A three-helix minibinder for a DUF2188 domain, one swap at a time

The starting design is a 92-residue minibinder that lays its second helix across the target, with its first and third helices touching on either side. The target is a DUF2188 domain-containing protein from Alkalibacterium putridalgicola.

Target sequence: MTPADNNRGNYFEKRAGTDDARYHVVTGEDARWEVKKEGEREAIFETNDKDEAIEEASKRAEEAETKVIVHGQDGQIEDQIEFDQ

Starting design: SAEKKVKIYRRAYSIYLKIAISFVRKLLDEYGVSKKLKSELLTFVQIFAVDILDYSIEEKEKNGEDYSVEELVEDFAEFFPYALREIRKRLR

A model of the two together, with the target as the first chain:
Amino acid sequence: MTPADNNRGNYFEKRAGTDDARYHVVTGEDARWEVKKEGEREAIFETNDKDEAIEEASKRAEEAETKVIVHGQDGQIEDQIEFDQ
Amino acid sequence: SAEKKVKIYRRAYSIYLKIAISFVRKLLDEYGVSKKLKSELLTFVQIFAVDILDYSIEEKEKNGEDYSVEELVEDFAEFFPYALREIRKRLR
């Protein structure tokens, strides 16, 4: 392992569960919309309704004073909703 | 300019997605994973691509460096193996 590999691995491990972690509204191939927190592997909320996912992600991001990253069907970033100062 | 940096960000991310989603979808199809797991891992990849891009930009800005789409894509090639390692854990 090189020092660069160690730094990059540590970076990804450190983001999980941080106060700066953002919430993502994303979908895979089955048109199920998920709310996922950065660094977490499992969705914390799932729905067929994108607007419902945005609402749920927004509630959580507001409580955590962070942001929501809204992805489109193809994965592109469509919107960023800010609740941080 | 801030407008130039936003365009670089969006362009680099678009390229990251095209590369990462294509590769990971092919890998998951070869493994024959369930629809649920496939969706979970593809959404994971989308989030990792944001993390990779943010990290690359943060490091360059910390060092006072400018950056181009090409440089960000090169960094992606160095980081993507870590995302693949996480995906492979879920496949077993």

Binder helix 2 crosses the target's strand residues H24, V26 and K36 and reaches F12 on a target helix. Helix 1 rests against the target loop from G75 to I77, while helix 3 meets the target's D5, R8 and R41. All structures and binding effects described here come from computation, and none has been measured in an experiment. Each step makes one swap in the binder and compares it with the parent sequence, the best design up to that point.

The first step is T43N. In the middle of helix 2, T43 rests against target V26 and T27 and hydrogen bonds to K36. The variant ranks far worse, and the model cannot place it on the target with confidence. Asparagine can still make hydrogen bonds, so the likely problem is shape: a longer polar group replaces a compact, branched one.

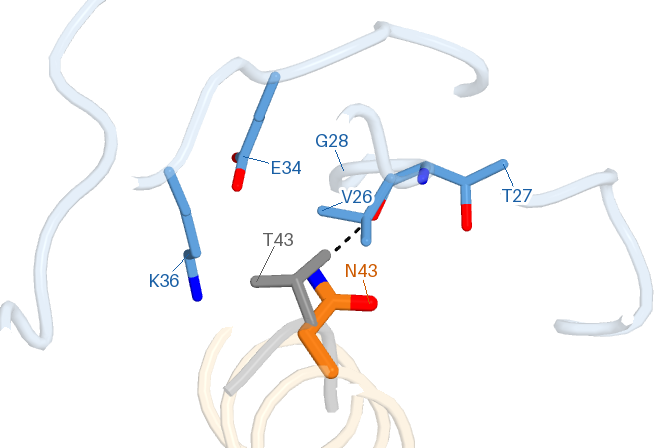
T43N near target V26, T27, E34 and K36, with the old side chain in gray, the new one in orange and target residues in blue. In every panel, a dashed line is a polar contact in that particular model; the text follows the consensus of the predictions, so the two can differ.

Next comes I52Q, at a helix 2 position that only grazes target F12. This design is a better predicted binder and becomes the parent sequence. Q52 lies against target R8 and hydrogen bonds with both its side chain and its backbone. Binder S56 also gains a bond to R8, and binder E58 one to target Y11. The amide probably offers arginine a polar partner that isoleucine could not.

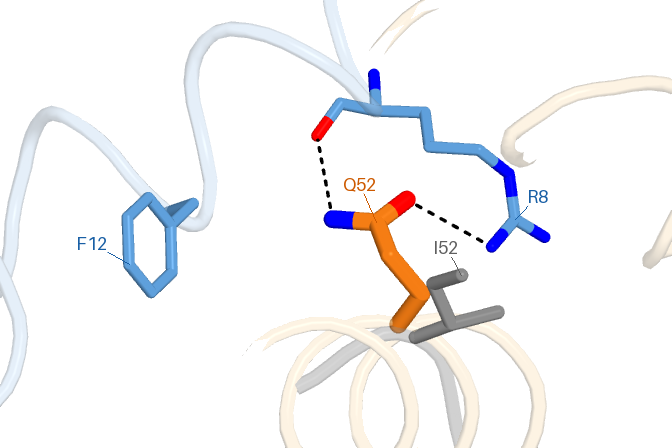
I52Q beside target R8 and F12.

D54V replaces a helix 2 aspartate that forms a salt bridge with target R22. It is a much poorer predicted binder, with no reliable docking. Valine cannot pair with a positive charge and is less suited to helices, and either could contribute.

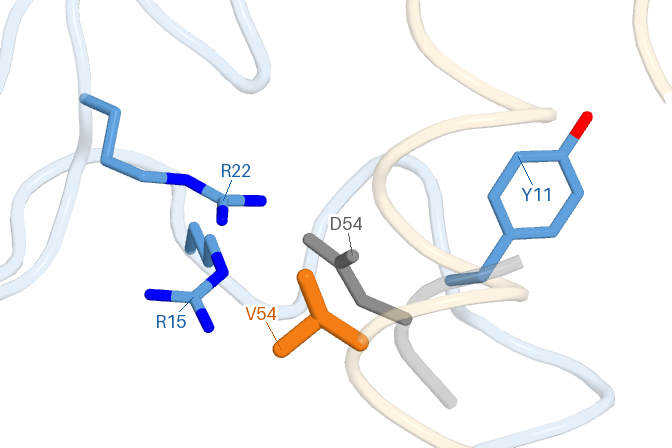
D54V with target Y11, R15 and R22.

Q52N shortens the glutamine that bonds to target R8 by one carbon. The design ranks far worse and its placement becomes uncertain. Since the amide is retained, the result suggests that reach matters, along perhaps with asparagine's weaker preference for helices.

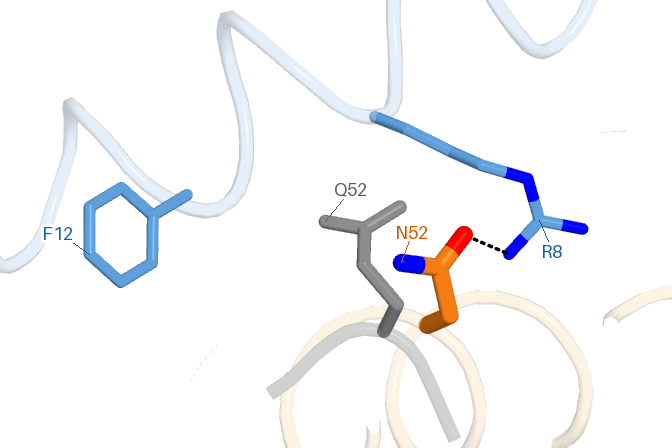
Q52N next to target R8 and F12.

F44A removes a helix 2 ring that only brushes target K36. The variant is predicted to bind more weakly. Alanine keeps that faint contact, but binder T43 loses target T27, F48 loses target F12, and Q52 loses its bond to the backbone of target R8. Binder Y82 picks up target M1. The ring may help hold its neighbors in position.

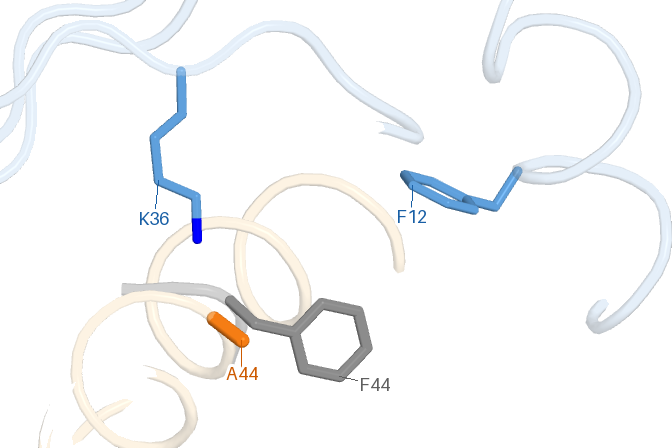
F44A near target F12 and K36.

Q52Y puts an aromatic ring in place of the glutamine at target R8. It ranks far worse, and no dependable complex emerges. Tyrosine can both hydrogen bond and stack with arginine, but its rigid bulk may not fit here.

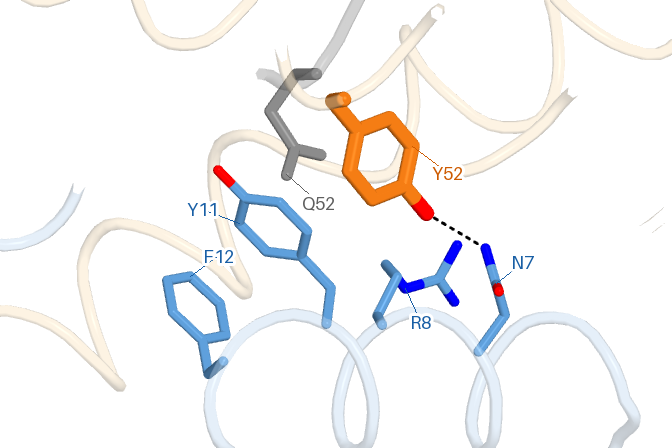
Q52Y among target N7, R8, Y11 and F12.

On helix 3, R85M changes an arginine in glancing contact with target P3. The ranking is essentially unchanged, so the parent sequence stays. Methionine finds no lasting partner, and binder T43 loses its contact with target T27. This edge position appears to contribute little.

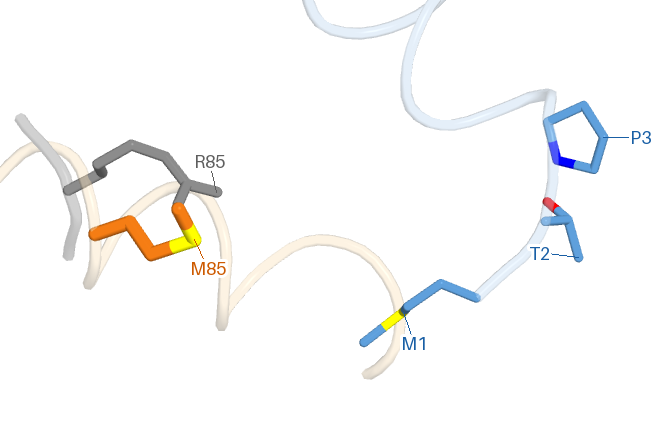
R85M by target M1, T2 and P3.

S39P alters a helix 2 serine that hydrogen bonds to target E34. The result is a poorer predicted binder. Proline leans on target E29 instead. Binder E58 gains a salt bridge with target R22, but binder Y13 loses its contacts with target H71, G75 and Q76. Proline's constrained backbone may shift how the binder sits.

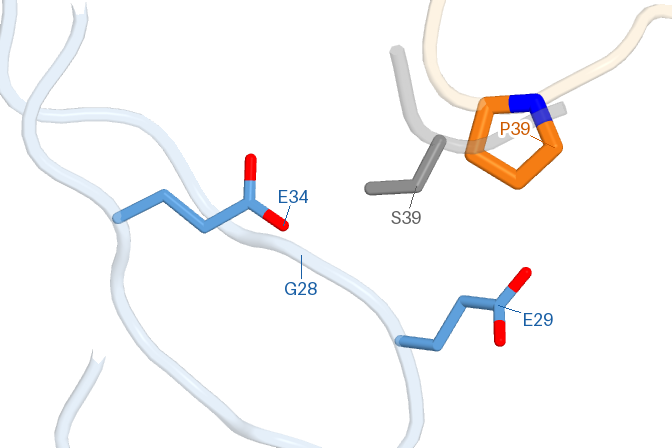
S39P with target G28, E29 and E34.

T43S removes a methyl group from the threonine that touches target V26, T27 and K36. This design ranks worse. Serine keeps the hydrogen bond to K36 but no longer rests against V26 or T27. Together with T43N, this suggests that the site needs threonine's shape as well as its polarity.

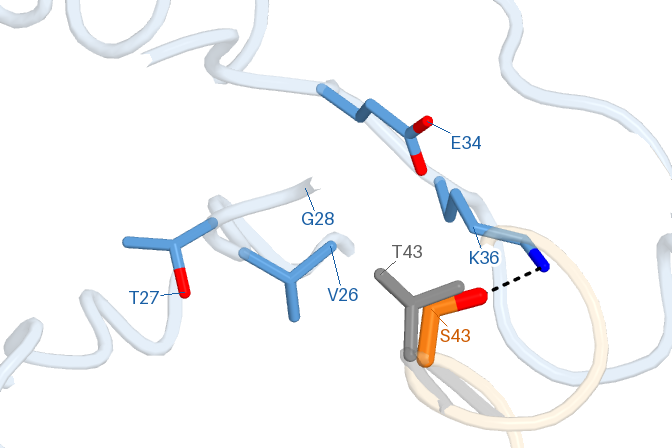
T43S amid target V26, T27, E34 and K36.

Q52W exchanges the glutamine bonded to target R8 for tryptophan. Predicted binding is far weaker, and the model settles on no clear arrangement. Isoleucine docks here and glutamine does better, whereas asparagine and both aromatics fare badly, pointing to a narrow tolerance for size and shape.

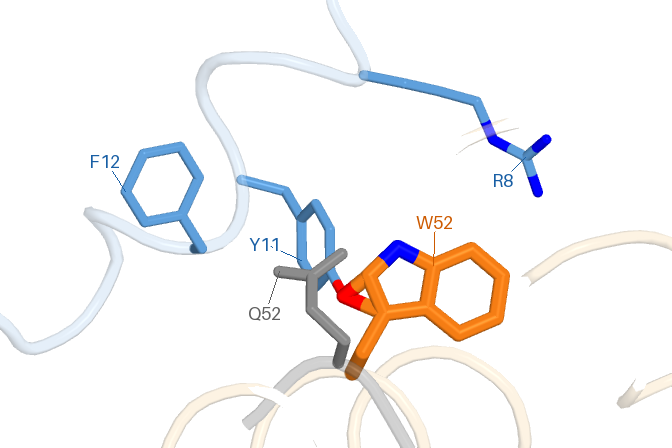
Q52W near target R8, Y11 and F12.

S39A takes away the hydroxyl that bonds to target E34. The variant ranks level with the parent sequence and is not kept. Alanine makes only light contact with target G28 and E34, and helix 1 loses some contact with target G75 and I77. The serine's hydrogen bond seems dispensable, which makes the backbone a likelier source of proline's penalty.

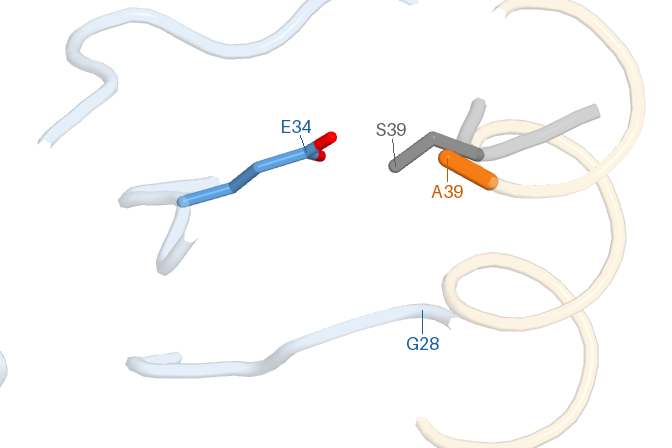
S39A beside target G28 and E34.

I47N changes a helix 2 isoleucine nestled against target F12, H24 and K36. It is a far poorer predicted binder, with no trustworthy placement. A polar amide is probably a bad match for a site lined by two rings and the hydrocarbon stem of a lysine.

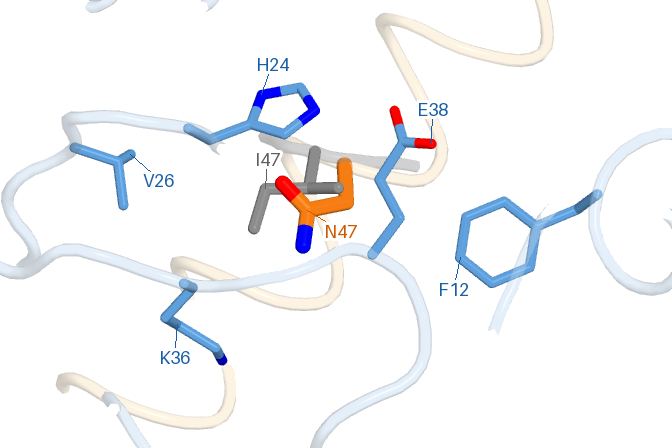
I47N, with the variant overlaid on the earlier design's pose, among target F12, H24, V26, K36 and E38.

One helical turn along, D51M replaces an aspartate that touches target Y11 and F12 and forms a salt bridge with R15. The variant is predicted to bind more tightly and becomes the parent sequence. Methionine lies against target F12 and E38. Binder I47 also reaches E38, and binder Y13 gains a bond to the backbone of target G75, although Q52 loses its backbone-mediated bonds with target R8. A flexible nonpolar chain probably suits the F12 ring and avoids putting negative charge near E38, outweighing the lost salt bridge.

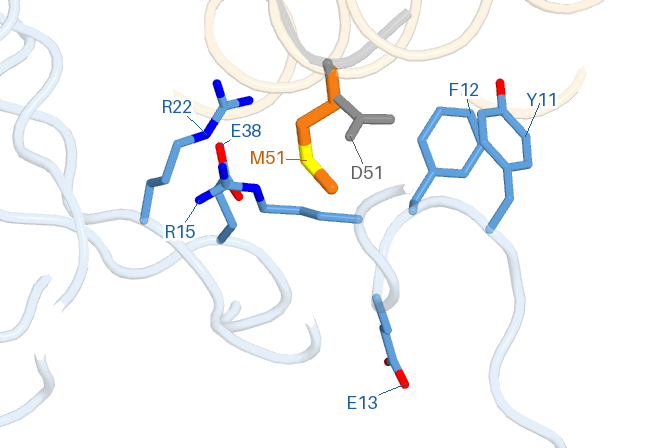
D51M with target Y11, F12, R15 and E38.

Y13F removes the hydroxyl from a helix 1 tyrosine that bonds to the backbone of target G75 and touches Q76 and I77. This design ranks better and is carried forward with I52Q and D51M. Phenylalanine keeps the contacts with Q76 and I77 and gives up the hydrogen bond. The contacts alone do not explain the gain, though the hydroxyl may cost more to strip of water than its bond repays.

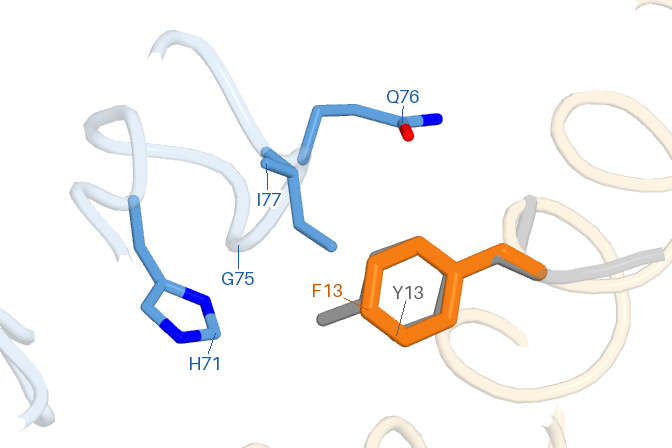
Y13F against target H71, G75, Q76 and I77.

V6R introduces a positive charge at a helix 1 position with no lasting target contact. It ranks worse. Arginine finds no partner either, and binder S14 loses a hydrogen bond to target Q76. The effect is presumably indirect, perhaps through the positioning of helix 1.

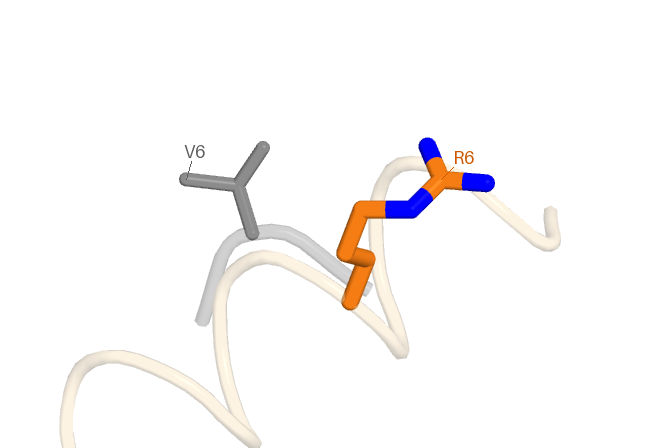
V6R, with no target residue close enough to be drawn.

A2K changes an alanine at the start of helix 1, also clear of the target. Predicted binding is about the same, and the parent sequence is retained. The lysine makes no steady contact and probably just faces solvent.

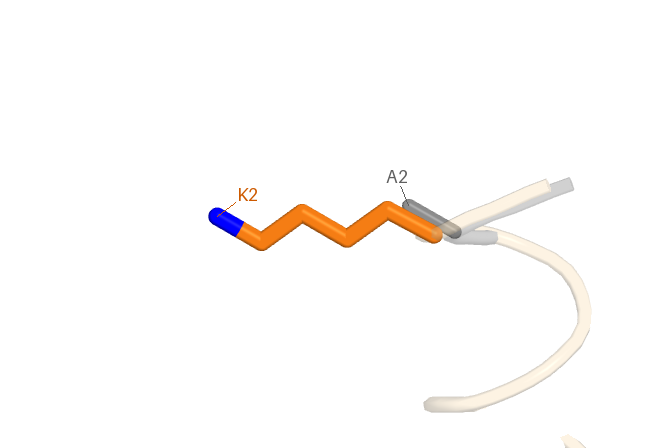
A2K, with no target residue near enough to show.

Q46L replaces a helix 2 glutamine that rests on target V26 and hydrogen bonds to the backbone of T27. The design ranks far worse and cannot be docked with confidence. Leucine might suit V26, but it cannot make the backbone bond, which likely helps fix the helix in place.

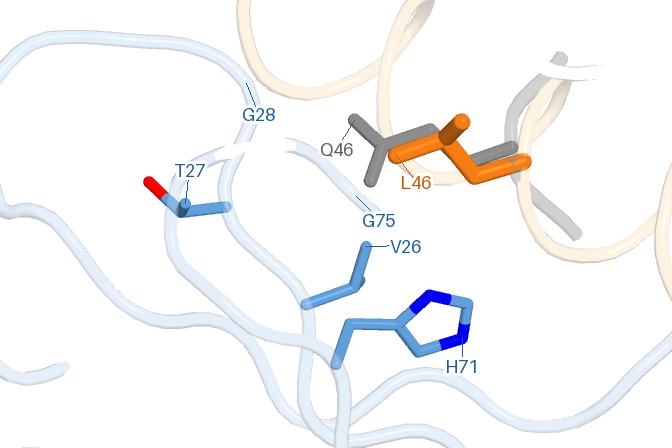
Q46L, with the variant overlaid on the earlier design's pose, near target V26, T27, G28, H71 and G75.

The best design overall combines Y13F, D51M and I52Q. It ranks far better than the starting design, and its interface is predicted with confidence.

Final design: SAEKKVKIYRRAFSIYLKIAISFVRKLLDEYGVSKKLKSELLTFVQIFAVMQLDYSIEEKEKNGEDYSVEELVEDFAEFFPYALREIRKRLR

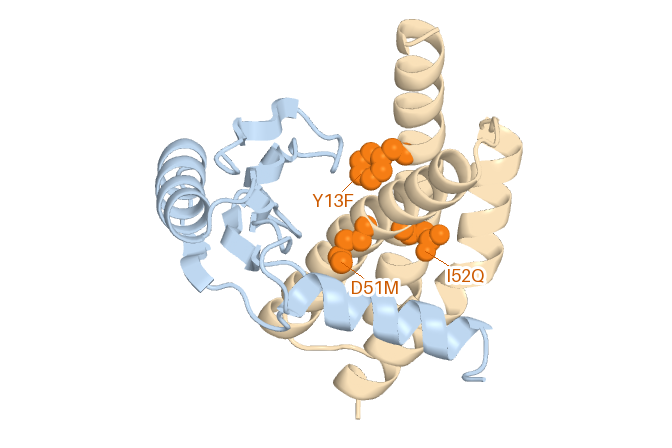
The final complex, with the target in pale blue, the binder in pale orange and the side chains that differ from the start as orange spheres.

For this target, the predictions favor an interface carried by helix 2, with nonpolar side chains between well-placed polar anchors. Binder I47 and M51 cover the target surface around F12, H24, K36 and E38. On one side, binder T43 fits against target V26 and bonds to K36, while Q46 bonds to the backbone of target T27. On the other, binder D54 supplies a negative charge for target R22. Glutamine is the favored residue of those tried at binder position 52, although its bonds to target R8 are not a steady feature of the final model. On helix 1, the plain ring of F13 is preferred against target Q76 and I77.

The predictions argue against trading the anchors at binder positions 46 and 54 for hydrophobic residues, putting asparagine at 43, 47 or 52, or placing an aromatic ring at 52. Smaller penalties come with serine at 43, alanine at 44, proline at 39 and arginine at 6, so even residues that hardly meet the target deserve care. Lysine at 2, alanine at 39 and methionine at 85 are tolerated but bring no predicted gain.